# Editing a minibinder against MIF

The target is macrophage migration inhibitory factor (MIF) from Eubacteriales.

Target sequence: MPYIDAKLTISLSSEQKEELKSEFGKLISCLNKTETYLMVGIDDGADLWFGGMKLEAGAYIAVSLLGNAGPDQYDRMTREICKMLQEKFGIASDGVYVTYHPVRDWGWDGHNF

Starting binder: VTLSHRIAGAAAEFEQLASDTDQAISRSDGETREALERLLASIQYIVDFLDTLFEIAHAREKGETNEEAAAKLRRMLQ

Predicted starting complex, target first:
């Protein structure tokens, strides 16, 4: 059970949002998770300031998961997210934060796991 | 809870086992590393199987047709 909340400065078309969602679906395997249980939220056209300066191109990616992964898995996922954002969306990696939120309690369909 | 919810919970347990195995691989070498890599692949196969069973069970719970459920099963067998 993972959730990815993506906040990006740039505006995305519906087709670009589908592409971003699909790329996160591929990358969740870094945490030994599958796209089957993945939820993706996308907020585009956001205002982000970093070091007191407004980012023209930047992103904040929050990754929540039921359970936990290892630090090497998180580091690899960060590298792959940054590579994908640069190659497909033109967002340089120094404008990207990624955070990981492992949790014990996760609800779906009216019940916790 | 529904059957699909129980299957998803089981998949989560195997996903955690996969993560723990992956961490053990990063600390290993030689024949031990190779054995753990084979174990990881087996765990990932179990997760893929549970994901397919989840989709079948969840579809039935939502009232999808037997034809839709059969299509998901056929993909699993490929």
């Amino acid at each position: 059970m993972p959730y990815i909340d993506a906040k990006l400065t740039i505006s995305l078309s519906s087709e670009q949002k589908e592409e971003l969602k699909s790329e996160f679906g591929k990358l969740i395997s870094c945490l030994n998770k599958t796209e089957t249980y993945l939820m993706v939220g996308i907020d585009d056209g956001a205002d982000l300031w970093f070091g007191g300066m407004k980012l023209e191109a930047g992103a904040y990616i929050a990754v929540s998961l039921l359970g936990n992964a290892g630090p090497d898995q998180y580091d690899r996922m960060t590298r792959e997210i940054c590579k994908m954002l640069q190659e497909k969306f033109g967002i340089a990696s120094d404008g990207v934060y990624v955070t990981y939120h492992p949790v014990r309690d996760w609800g779906w369909d009216g019940h916790n796991f | 809870v529904t059957l699909s919810h129980r299957i998803a919970g089981a998949a989560a347990e195997f996903e955690q086992l996969a993560s723990d195995t992956d961490q053990a691989i990063s600390r290993s070498d030689g024949e031990t590393r190779e054995a753990l890599e084979r174990l990881l692949a087996s765990i990932q196969y179990i997760v893929d199987f549970l994901d397919t069973l989840f989709e079948i069970a969840h579809a039935r719970e939502k009232g999808e047709t037997n034809e839709e459920a059969a299509a998901k099963l056929r993909r699993m067998l490929q």

All structures and outcomes here are computed rather than measured, with each edit judged by its modelled interface.

## The binder's helices opposite MIF's Gln73, Tyr37 and Asn32

What happens when the starting binder, our baseline, receives Ser19His in helix 1?

Result: The edit is predicted to be severely damaging. Ser19 hydrogen-bonds to MIF's Gln73 and Asn68 backbone, whereas the variant cannot be placed reliably on the target. A ring may be too bulky here.

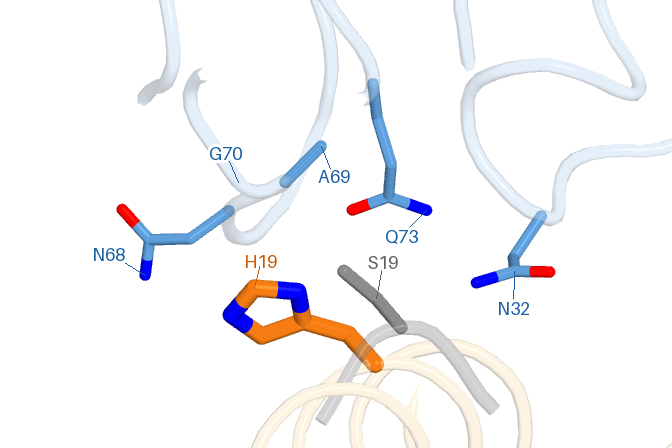
Ser19His near MIF's Asn68 and Gln73, with the old side chain gray, the new one orange and target residues blue. These views use one predicted model apiece and draw its polar contacts as dashes; the text goes by what most predictions agree on, which may be fewer bonds.

How does helix 2 take Phe54Leu with Glu55Phe?

Result: The variant is predicted to bind far worse, and its position is uncertain. Phe54 lies against MIF's Thr36, Tyr37 and Trp108, while Glu55 only grazes Thr36. Losing that aromatic packing could matter, though either edit may be responsible.

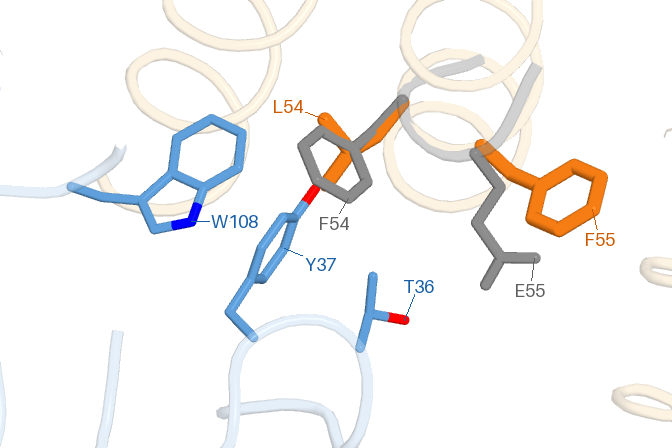
Phe54Leu and Glu55Phe, laid onto the baseline's pose, beside MIF's Thr36, Tyr37 and Trp108.

What about a glycine in each helix, Asp22Gly and Leu40Gly?

Result: The pair is computed to be unfavorable. Asp22's hydrogen bond to MIF's Asn32 disappears, as does Leu40's faint contact there. Binder Ser19 also loses its bond to the target's Asn68 backbone. Glycine's flexibility may additionally loosen the helices.

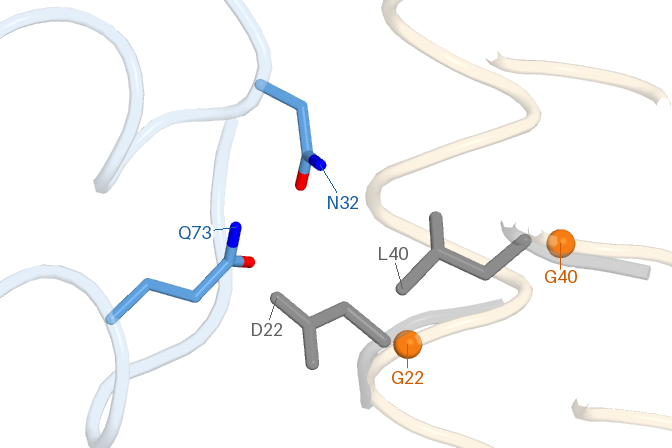
Asp22Gly and Leu40Gly with MIF's Asn32 and Gln73.

Can helix 2 accommodate Leu50Glu?

Result: This edit is predicted to impair binding. Either residue only brushes MIF's Tyr37, so contacts offer no explanation. Leucine may help pack the binder's helices, a job that suits a charged side chain poorly.

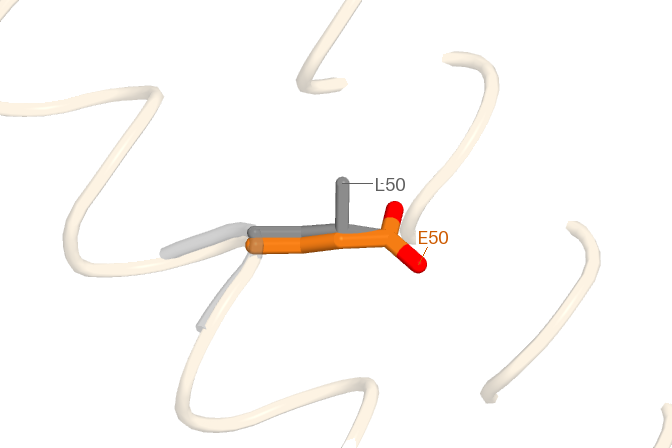
Leu50Glu, with no target residue near enough to draw.

## Around MIF's Lys33, Thr34 and Tyr37

What follows from Ala8Val and Glu15Leu in helix 1?

Result: Together they are predicted to be tolerated, with little change. Val8 keeps alanine's contacts with MIF's Tyr37 and Phe113 and adds Met1 and Trp108. Leu15 gives up the salt bridge to MIF's Lys33 but rests against Lys33 and Tyr37. Gains and losses may cancel, and the baseline stays.

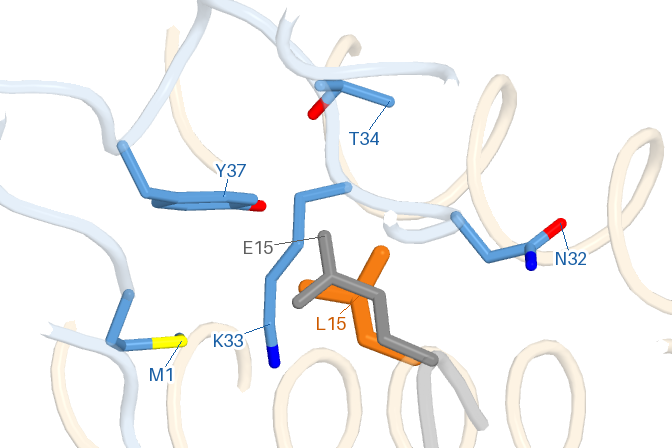
Glu15Leu beside MIF's Lys33, Thr34 and Tyr37.

How do Ala18Tyr and Gln23Glu fare in the same helix?

Result: They are predicted to impair binding greatly, leaving no dependable model of the complex. In the baseline, Ala18 touches MIF's Asn32 and Gln23 touches its Gly70. Crowding by tyrosine and the new negative charge are both possible causes.

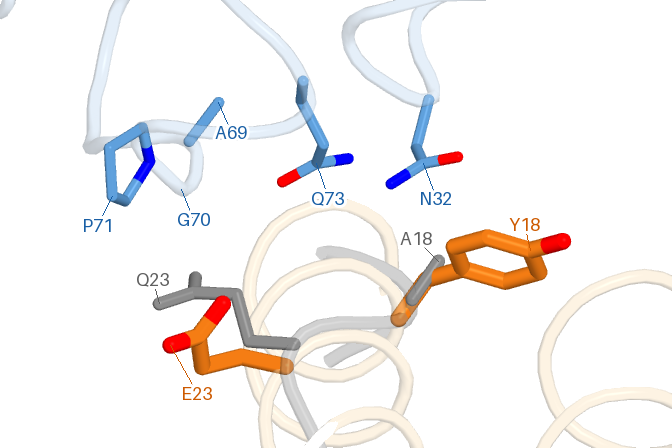
Ala18Tyr and Gln23Glu near MIF's Asn32 and Gly70.

What if Val1Leu, at the binder's tip, accompanies Phe54Ser?

Result: This design is predicted to bind worse. Leu1 meets MIF's His111 as valine does. Ser54 trades broad packing on the target's Thr36, Tyr37 and Trp108 for a hydrogen bond to Tyr37, while binder Ala11 and Asp51 lose contact with that tyrosine. The missing ring is the likelier cause.

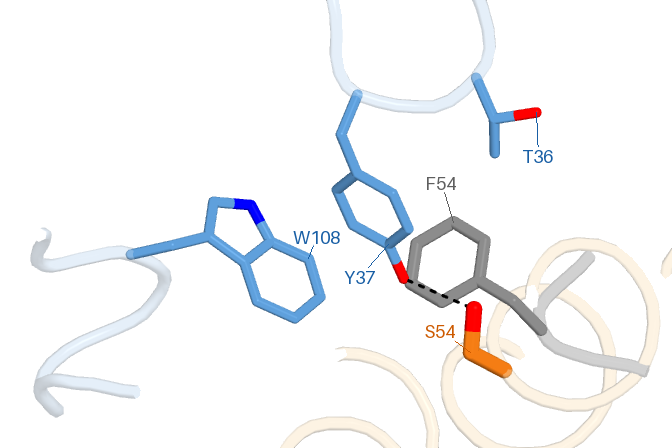
Phe54Ser facing MIF's Thr36, Tyr37 and Trp108.

Does Val47Ile in helix 2 make a difference?

Result: It is predicted to be tolerated, with no clear gain, and is not kept. Valine skims MIF's Thr34, and isoleucine skims Asn32 too. The extra carbon apparently adds little at this edge.

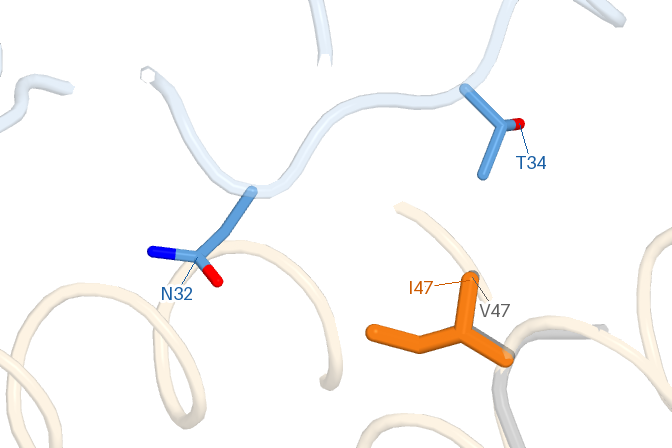
Val47Ile near MIF's Asn32 and Thr34.

What comes of Glu15Gln in helix 1 with His58Arg in helix 2?

Result: The combination is predicted to improve binding and becomes the baseline. Gln15 still rests on MIF's Lys33, exchanging the salt bridge for a hydrogen bond to Thr34. Arg58 keeps histidine's contact with MIF's Trp108 and pairs its positive charge with Asp109. Either edit could supply the gain.

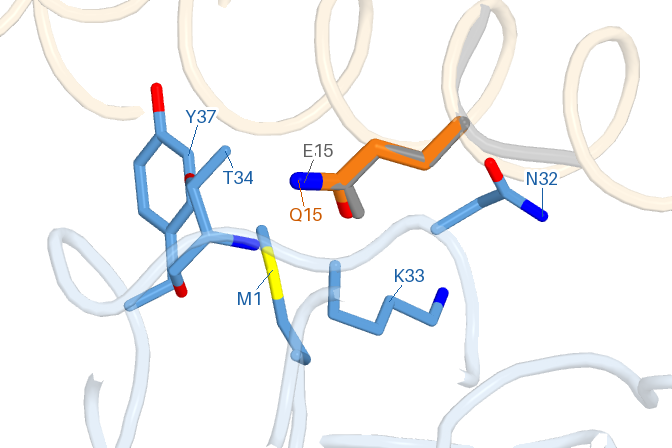
Glu15Gln beside MIF's Lys33 and Thr34.

How does this baseline respond to Gln44Tyr and Asp51His in helix 2?

Result: The pair is computed to be strongly unfavorable. Tyr44 hydrogen-bonds to MIF's Asn32, which Gln44 now hardly reaches. His51 bonds to the target's Thr36 but loses aspartate's bonds to Thr34 and Tyr37. A compact carboxylate probably suits these hydroxyl groups better.

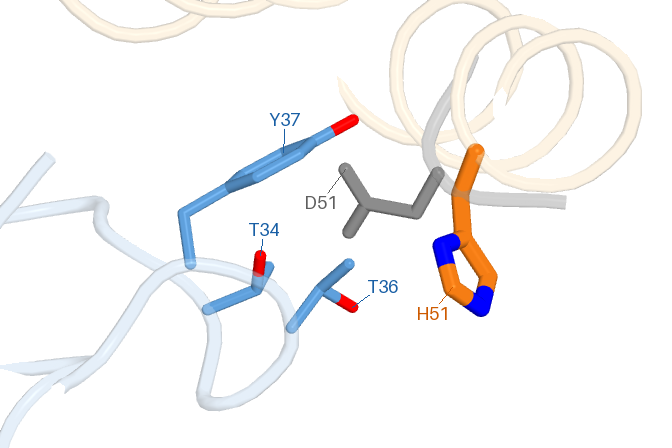
Asp51His among MIF's Thr34, Thr36 and Tyr37.

## Edges of the site, from MIF's Phe113 to Asn32

What do Gly9Trp and Gln23Asn do in helix 1?

Result: They are predicted to be tolerated but about neutral, so the baseline stands. Trp9 settles on MIF's Phe113, which glycine scarcely touches, while the shorter Asn23 only grazes Gly70. Binder His5 swaps its bonds to the target's Trp108 and His111 backbone for one to Asp109, perhaps offsetting the added packing.

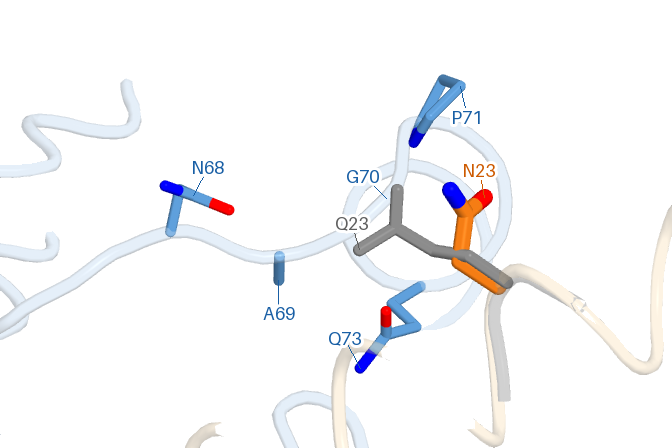
Gln23Asn near MIF's Gly70, Pro71 and Gln73.

What is the effect of Asp22Lys with Leu40Ala?

Result: These edits are predicted to be damaging. Lys22 loses aspartate's hydrogen bond to MIF's Asn32 and approaches the positive Arg76, suggesting repulsion. Ala40 loses leucine's slight contact with that asparagine, and binder Ser19 again lets go of the target's Asn68 backbone.

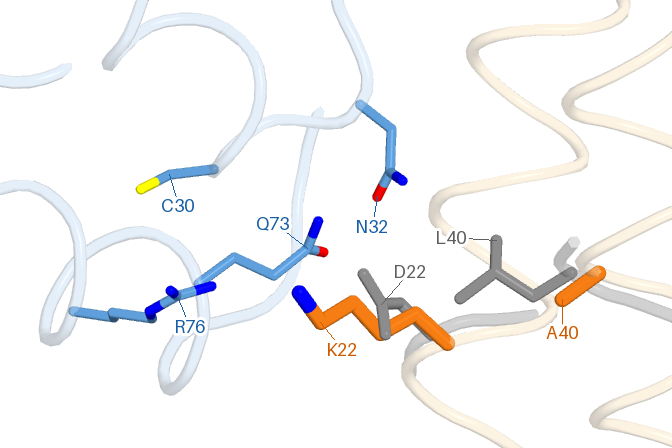
Asp22Lys and Leu40Ala with MIF's Asn32, Gln73 and Arg76.

## MIF's Asn32–Tyr37 stretch and the loop around Asn68

What about a leucine in each helix, Gln15Leu and Asp51Leu?

Result: The design is predicted to bind much worse. Leu15 loses glutamine's bond to MIF's Thr34. Leu51 packs against the target's Thr34, Thr36 and Tyr37 but cannot hydrogen-bond as aspartate does. Since Leu15 is tolerated alongside Val8, suspicion falls mainly on position 51.

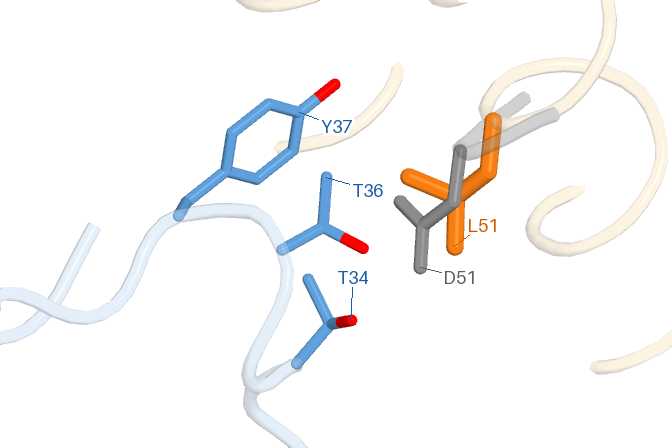
Asp51Leu against MIF's Thr34, Thr36 and Tyr37.

How does Gln44Lys fare alone?

Result: It is predicted to be advantageous and joins the baseline. Glutamine and lysine alike just graze MIF's Asn32, so contacts do not account for the gain. A longer-range charge effect is possible.

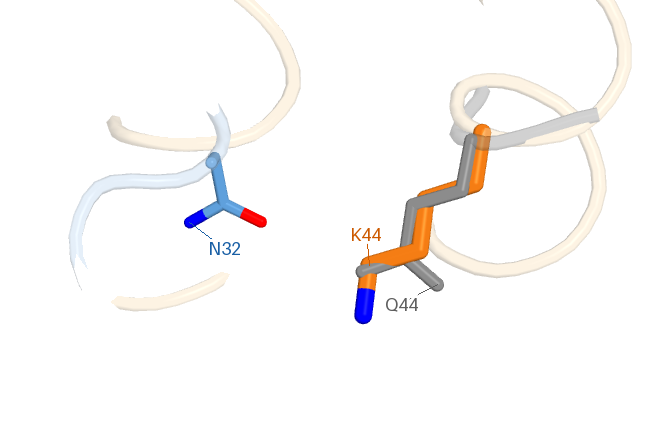
Gln44Lys near MIF's Asn32.

What happens with Glu31Arg and Ile46Thr in helix 2?

Result: This variant is predicted to bind better, and both edits are carried forward. Neither position makes lasting contact with MIF, before or after. Any benefit is presumably indirect, through overall charge or helix packing.

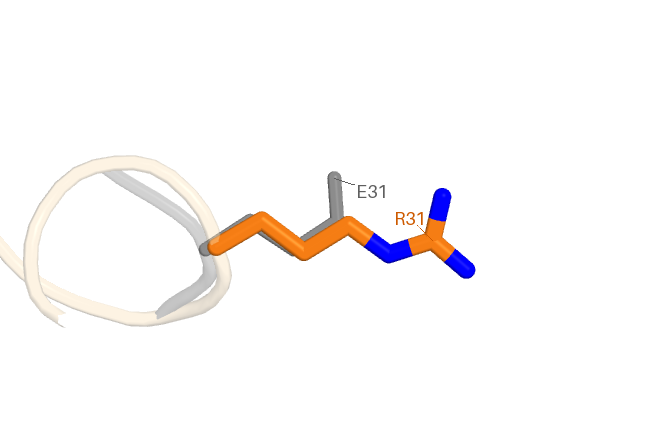
Glu31Arg, with no target residue within drawing range.

How does helix 1 take Gln16Glu and Ser19Asp?

Result: They are predicted to be very damaging. Gln16 and Ser19 each hydrogen-bond to MIF's Asn68 backbone, and neither replacement does, although Asp19 bonds to the target's Asn32 and Gln73. Carboxylates normally cannot donate hydrogen bonds, which may be what this backbone requires.

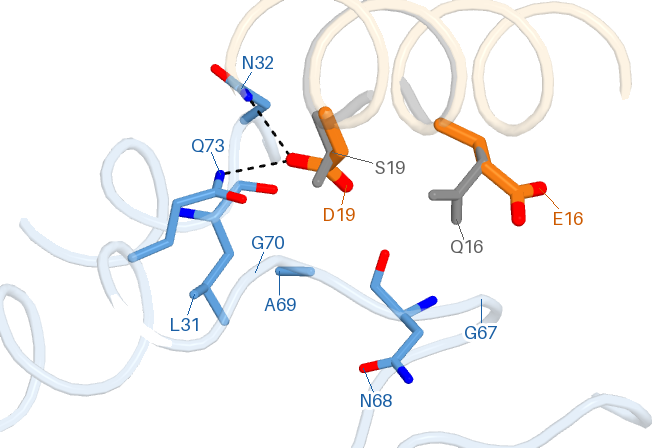
Gln16Glu and Ser19Asp beside MIF's Asn32, Asn68 and Gln73.

And what of Gln15Asp with Leu50Ile?

Result: The pair is computed to be highly unfavorable. Asp15 forms a salt bridge with MIF's Lys33 but loses glutamine's contact with Asn32 and bond to Thr34. Ile50, like leucine, merely brushes MIF's Tyr37, and binder Arg58 leaves the target's Trp108. Aspartate may be too short, or branched isoleucine may disturb the helix.

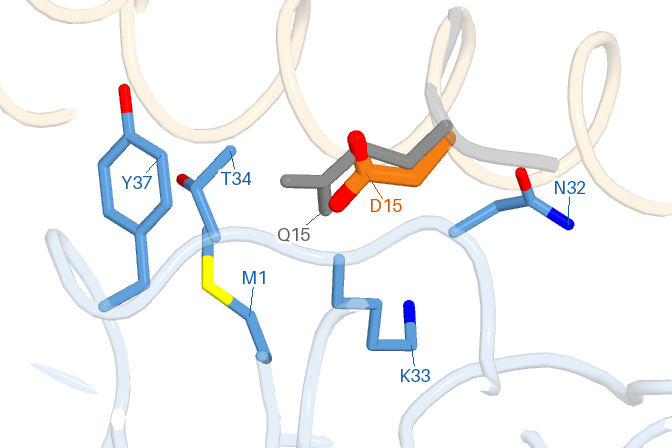
Gln15Asp near MIF's Asn32, Lys33 and Thr34.

## What MIF wants from a binder

The best design carries Glu15Gln, Glu31Arg, Gln44Lys, Ile46Thr and His58Arg, and is predicted to bind far better than the start.

Final binder: VTLSHRIAGAAAEFQQLASDTDQAISRSDGRTREALERLLASIKYTVDFLDTLFEIARAREKGETNEEAAAKLRRMLQ

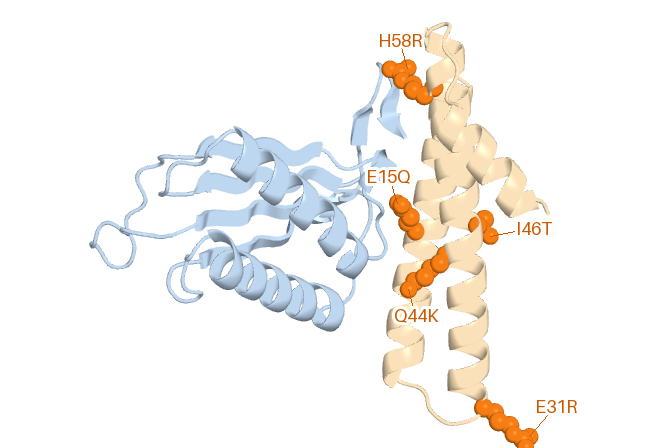
The final complex, with MIF pale blue, the binder pale orange and side chains that differ from the start as orange spheres.

Along helix 1, the predictions favor neutral hydrogen-bond donors, Gln16 and a small Ser19, facing MIF's Asn68 backbone. They also favor Gln15 reaching the target's Thr34 and Asp22 bonding to its Asn32. Binder His5, never edited, sits against MIF's Trp108, His111 and Phe113.

Along helix 2, they favor Asp51 among MIF's Thr34, Thr36 and Tyr37, aromatic Phe54 against its Tyr37 and Trp108, and Leu50 despite its minimal contact. Arg58 packs on the target's Trp108, though its salt bridge to Asp109 is absent from the final model. Lys44 is favored, as is Arg31 with Thr46, hinting that positive charge outside the main contacts helps.

The predictions argue against bulk at binder position 19, acids at 16 and 19 together, lysine near MIF's Arg76, and replacing Asp51 or Phe54. Extra nonpolar bulk at 8, 9 or 47 brings no clear predicted gain. Most of these preferences come from paired edits, so each residue's share remains uncertain.